Q: What is the target, and where does the binder sit?

A: The target is cysteine dioxygenase from Fictibacillus. The site consists mainly of strands and a neighbouring loop, mixing hydrophobic side chains with arginines and lysines. Every structure and binding outcome here comes from computation rather than measurement.

Q: Here is the target sequence: MSSFLERVHTHFSFTTYPTSEQLRDALHDLQATKADVQPFLQAPEHYPYGRKMIYKTPWLEMLVMHWSKTIDCAPHDHGQSYGWVQLLSGQSSHTLYRVDQQGQPQAIKEKIEPTGSSLRVTNQLVHKMGTAGEEPLITLHVYAPPVSGMKVYDLPKCAVCIVADDCGAWWPEDQRQIVQEMRYSSTRIER

And here is the starting design, a 64-residue minibinder: SRREEIREFEERARELGRGGDREVLARYISKAAGVDLDEALDFLESIDYRNPEYVPVIAQYFMN

Folding the sequences together gives this model.
């Protein structure tokens, strides 16, 4: 009987950058379950989620995330990476943003995503996720290429930073994890 | 080029979005981006696709 990581290798052993649809199909064929990923769960503690990279090639990375019940991640993109987020357990509040002419993210779509959803991630798309409901939110993420140059937003401060590759989607507590910090224009919007 | 494809997508999506028929726009997205119709329908359910300011995000989501 193949271990879960052997199944991952079987479906994700691409020799070039896969298309977004090839990644989706591979994720569907993998048939990952909460039980499959249980050994990899990392407690979120005081962060939005615990994160564990379980597979990495030159073309892609796969991570398991175990979400806080109370803390959402910050609005963020994924640099130049595309991919998918699959909800293996729980439900997620999911917000998409449009970045306006001043560089401020504006929420344009909000939805509670049910268990079993696969959420598309595309180049430069800004979004935010968090736990909705009572069941623990556990997600499986695949990104091509492995994520680098992720921007994380602090909306109250009108700030954005590029974070280190091993940082999650939150404003780093450790200044060494801030690769670059920028301010965007203050808008005349007072709300 | 890919940039030209995205521009053409945005022009057509803007036109169809102004028409106000979610299913018509979703069928176009499905064909142009090669995505499941149900995914396109679901995405459009809770976004103001008639507003041309949101068309670039629709393109960003499906064409990138």

I'm worried that E39D with Q60F might wreck binding. Should I be?

A: Yes, binding is predicted to worsen greatly. In the starting binder, Glu39 on helix 3 forms a salt bridge with target Arg120. Gln60 on helix 4 hydrogen-bonds to the target loop at Thr122, Asn123 and Gln124 and rests against Leu125. The mutant cannot be placed reliably, and neither mutation can be blamed alone. The start remains our baseline.

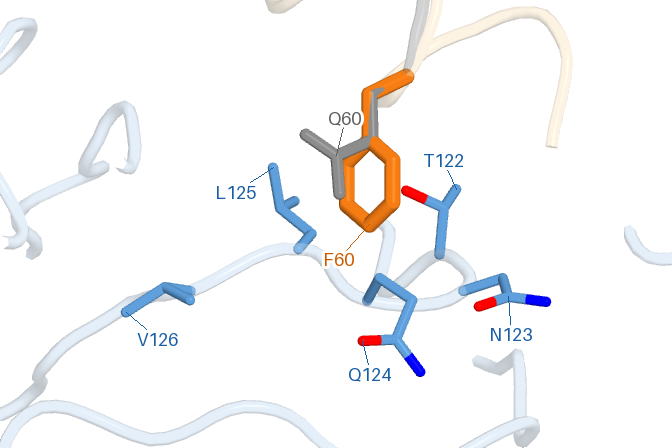
Q60F, overlaid on the earlier pose near target residues Thr122 to Val126, with the old side chain gray, the new one orange and the target blue. Here and below, any dashes link polar atoms that lie close in one sampled model; a bond that most other predictions lack is treated as absent in the text.

Q: Claim: Y54H makes a better binder than the baseline. Agree or disagree?

A: Agree, it is predicted to bind better, and it becomes the baseline. At this helix 4 position, tyrosine and histidine both lie against target Ile108. The smaller ring may fit more comfortably, but the contacts don't explain the gain.

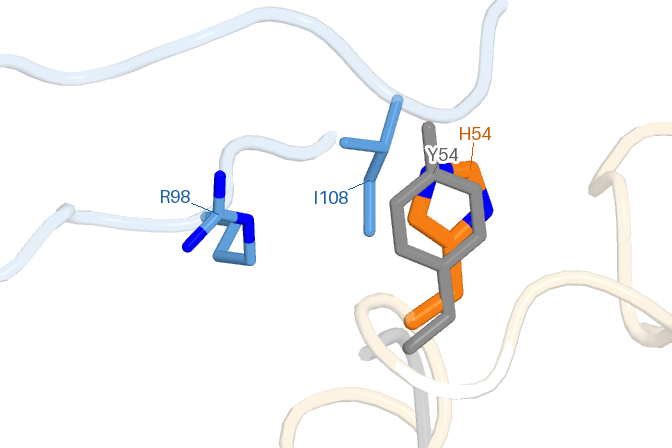
Y54H beside target Arg98 and Ile108.

Q: Can you tell me whether Q60L improves or worsens binding?

A: It improves predicted binding and is kept. Leucine gives up glutamine's hydrogen bonds to the backbone of target Asn123 and Gln124, but retains the backbone hydrogen bond with Thr122 and nestles against Gln124 and Leu125. Binder Asn64 now bonds to the Asn123 backbone. Nonpolar packing probably suits this spot, with a neighbour taking over some polar work.

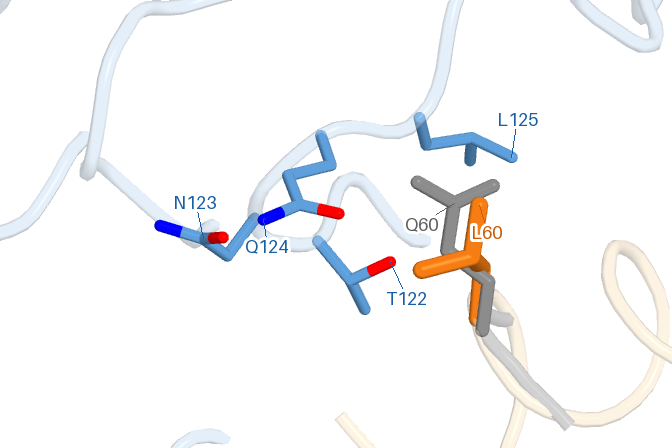
Q60L at the target loop from Thr122 to Leu125.

Q: Should I worry that S46D with H54A might ruin binding?

A: No, the pair is expected to enhance it, and both enter the baseline. On helix 3, Ser46 hydrogen-bonds to target Lys109, whereas Asp46 lies against Lys109 and Lys111, whose positive charges plausibly welcome it. Ala54 only grazes target Ile108, which histidine leans on, and binder Val57 gains contact with target Leu96. The credit can't be divided between the mutations.

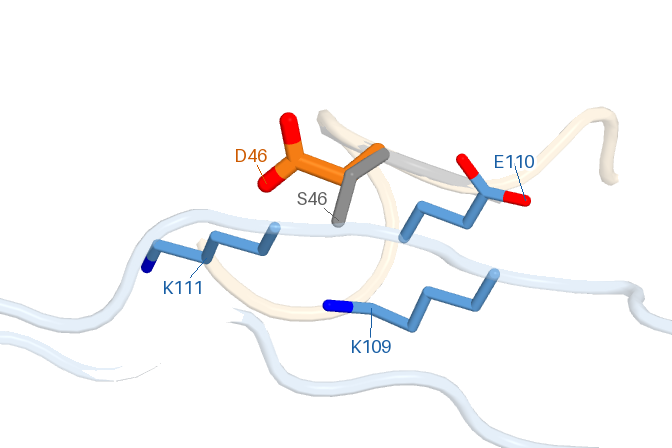
S46D beside target Lys109, Glu110 and Lys111.

Q: Claim: the mutant with E39D and I47Y beats the baseline. Agree?

A: Disagree; it is predicted to bind far worse. Asp39 keeps glutamate's salt bridges to target Arg24 and Arg120 and touches Trp84, but sits near the like-charged Glu21. In a binder loop, Tyr47 keeps isoleucine's contact with target Lys109 but loses Ile108. Binder Asp42 and Asp46 also lose their lysine contacts. Repulsion, poorer packing or both could be responsible.

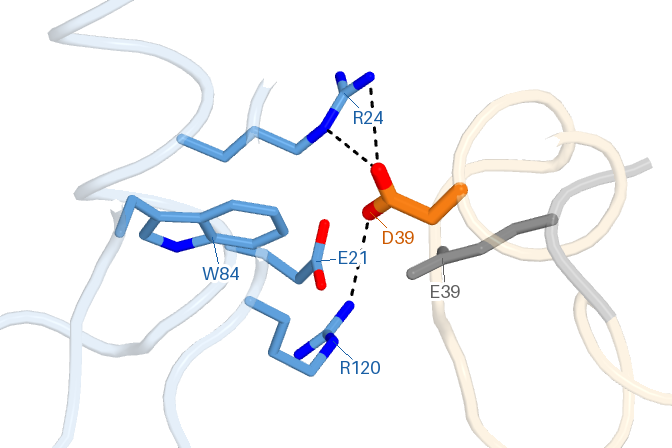
E39D among target Glu21, Arg24, Trp84 and Arg120.

Q: Does L60F improve or worsen binding?

A: It sharply worsens predicted binding. Leu60 fits against target Gln124 and Leu125, while the mutant has no dependable pose. The earlier Phe60 mutant fares similarly, suggesting that the ring is too bulky here.

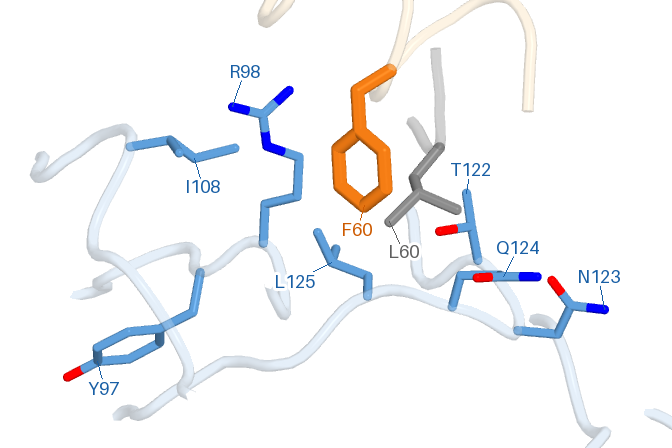
L60F with target Arg98, Ile108 and the loop from Thr122 to Leu125.

Q: I'm worried about combining E39T and L60V. Should I be?

A: No, predicted binding seems about unchanged, and the baseline stays. Val60 makes the same loop contacts as leucine. Thr39 loses the bridges to target Arg24 and Arg120 without finding a lasting partner, and binder Asp42 loses its bridge to target Lys111. Those bridges may be dispensable, unless valine offsets their loss.

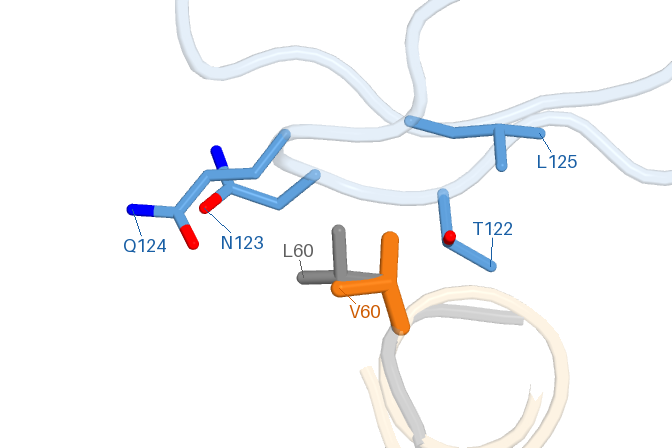
L60V beside target residues Thr122 to Leu125.

Q: Claim: D46E binds better than the baseline. Agree or disagree?

A: Disagree; the prediction is far worse. Asp46 lies against target Lys109 and Lys111, but with glutamate no convincing arrangement emerges. The charge is the same, so side-chain length probably matters.

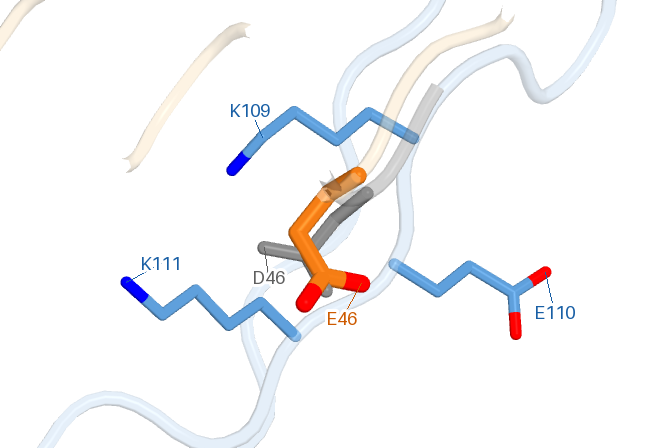
D46E near target Lys109, Glu110 and Lys111.

Q: Does N64Q help or hurt binding?

A: Neither; it looks neutral in the prediction, so Asn64 stays. At the binder's tail, asparagine touches target Asn123 and hydrogen-bonds to its backbone. The longer glutamine rests on Thr122 instead, apparently an even trade.

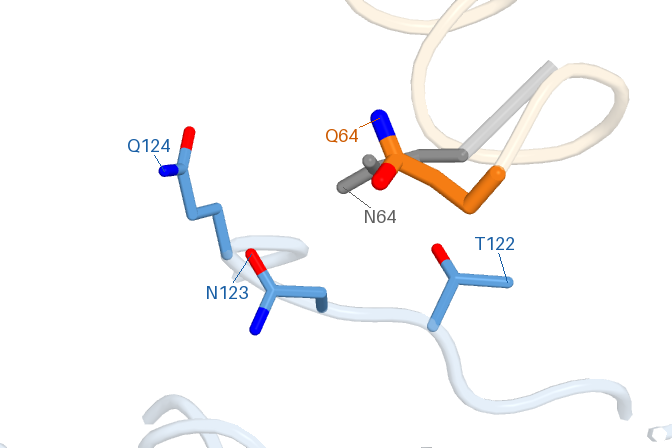
N64Q near target Thr122, Asn123 and Gln124.

Q: Should I be concerned that A54I might wreck binding?

A: Yes, a large loss is predicted. Isoleucine presses against target Ile108, which alanine hardly reaches, but contacts along helix 3 change. Binder Asp42, Phe43 and Glu45 gain backbone hydrogen bonds with target Lys109, while Phe43 stops packing against it and Asp46 leaves both lysines. Filling this space may shift the binder unfavorably.

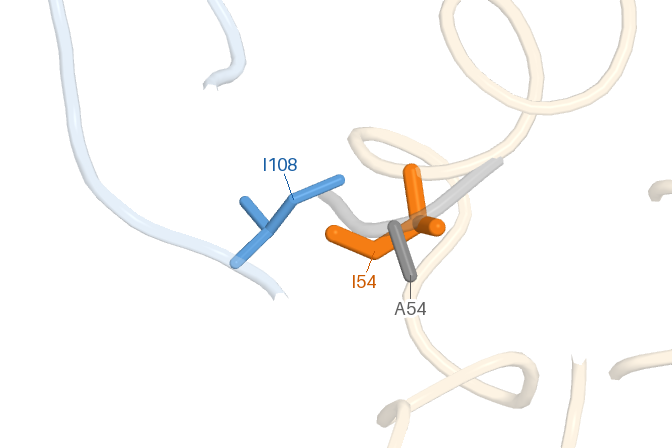
A54I beside target Ile108.

Q: Claim: D46Y is an improvement on the baseline. Agree?

A: Disagree; modelled binding is much worse. Tyrosine touches target Lys109 and Lys111 just as aspartate does, so the contacts alone don't explain it. Losing the negative charge or adding bulk might.

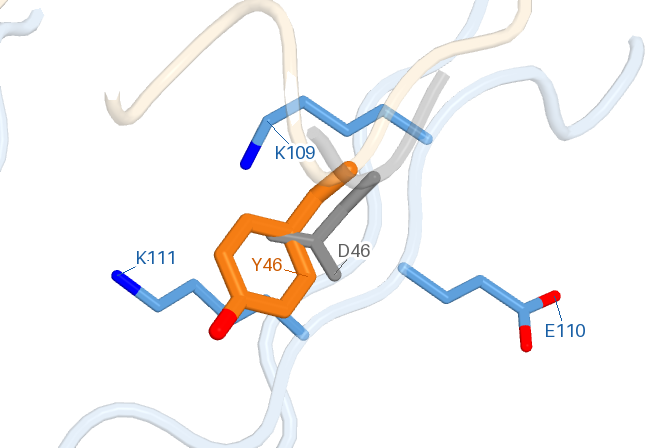
D46Y with target Lys109, Glu110 and Lys111.

Q: Can you tell me whether E53Y with L60S improves or worsens binding?

A: It worsens predicted binding greatly. In the baseline, Glu53 on helix 4 forms a salt bridge with target Arg98, and Leu60 covers target Gln124 and Leu125. The mutant removes both the charge and the hydrophobic side chain, and its placement is too uncertain to describe new contacts.

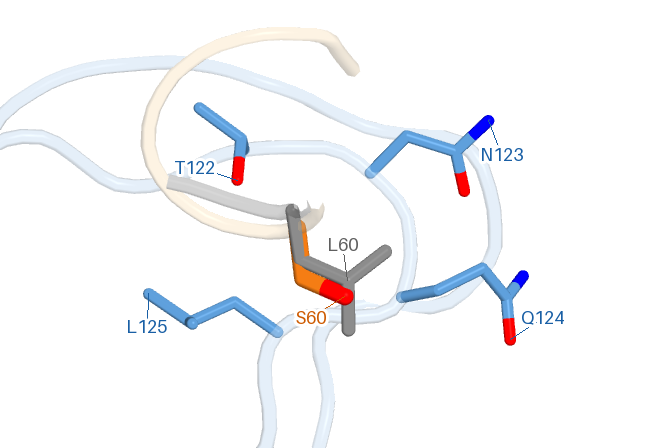
L60S at target residues Thr122 to Leu125.

Q: I'm worried D46G might spoil binding. Should I be?

A: Yes, binding is predicted to fall steeply. Glycine has no side chain to replace aspartate's against target Lys109 and Lys111, and it may loosen helix 3. No reliable pose is available to check this.

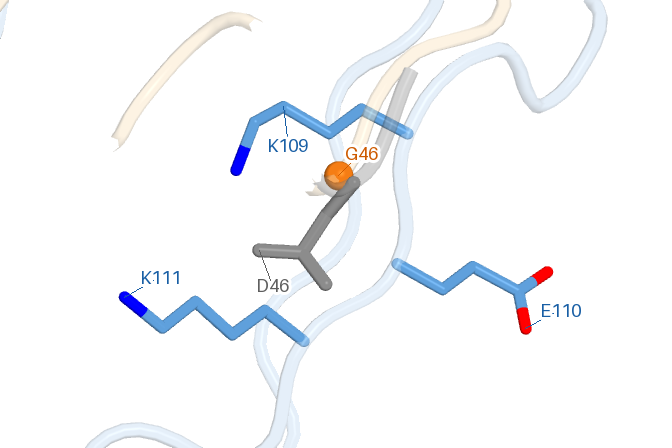
D46G, overlaid on the earlier pose near target Lys109, Glu110 and Lys111.

Q: Claim: E53Y alone beats the baseline. Agree or disagree?

A: Disagree; it is predicted to bind worse. Tyrosine still touches target Arg98 but cannot form glutamate's salt bridge, the likely cost. The drop is smaller than when L60S accompanies it, suggesting that serine does harm of its own.

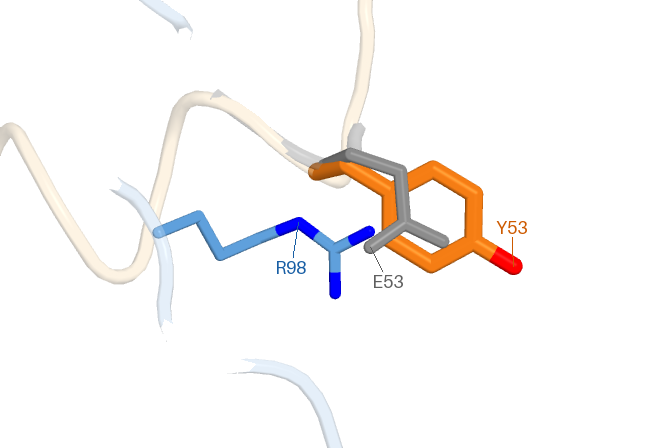
E53Y beside target Arg98.

Q: Does I47D improve or worsen binding?

A: It severely worsens predicted binding. Ile47 leans on target Ile108 and Lys109, whereas aspartate holds no steady contact. Binder Phe43 gains a backbone hydrogen bond with Lys109, but Asp46 loses its packing against the target lysines, as does Glu53 against target Arg98. This spot seems to need a nonpolar side chain despite the positive charges nearby.

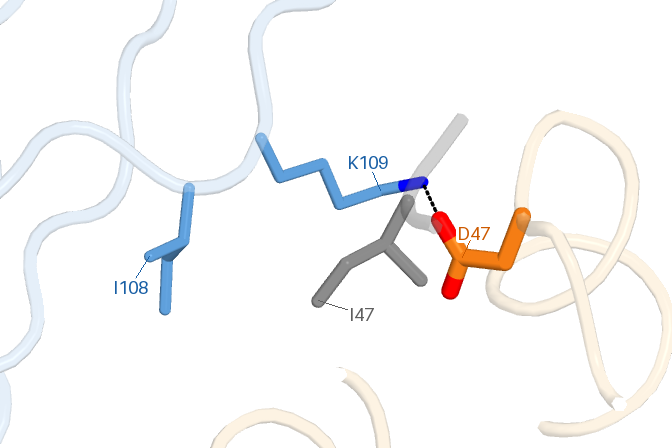
I47D near target Ile108 and Lys109.

Q: Which design is best overall?

A: The one carrying S46D, Y54A and Q60L, with position 54 changed by way of histidine. It is predicted to bind far better than the start, with a confidently modelled interface.

Its sequence is: SRREEIREFEERARELGRGGDREVLARYISKAAGVDLDEALDFLEDIDYRNPEAVPVIALYFMN

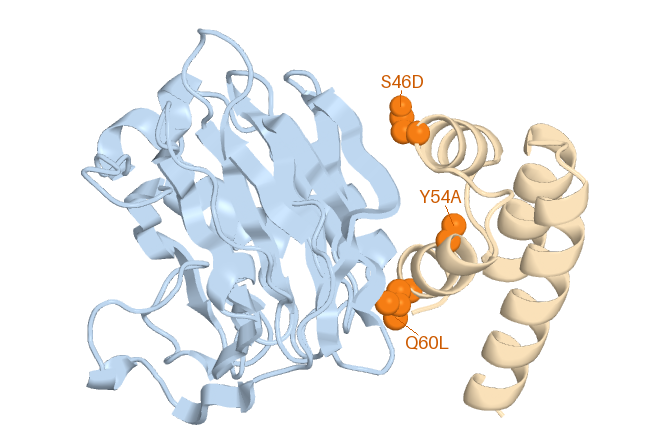
The final complex, with the target pale blue, the binder pale orange and side chains that differ from the start as orange spheres.

Q: What does this target want from a binder?

A: The predictions favor hydrophobic packing flanked by well-placed acids. Binder Ile47 covers target Ile108 and Lys109. Binder Phe43, Val57 and Tyr61 extend the packing across target Leu96, Ile108 and Leu125, though no mutant tests them. Against the target loop, position 60 suits leucine, and perhaps valine.

They also favor Asp46 beside the target lysines and Glu53 opposite target Arg98. Alanine suits position 54, though it appears first alongside Asp46, while binder positions 39 and 64 look more forgiving. The predictions argue against phenylalanine and probably serine at 60, isoleucine at 54, tyrosine at 53, aspartate and possibly tyrosine at 47, and glutamate, tyrosine or glycine at 46.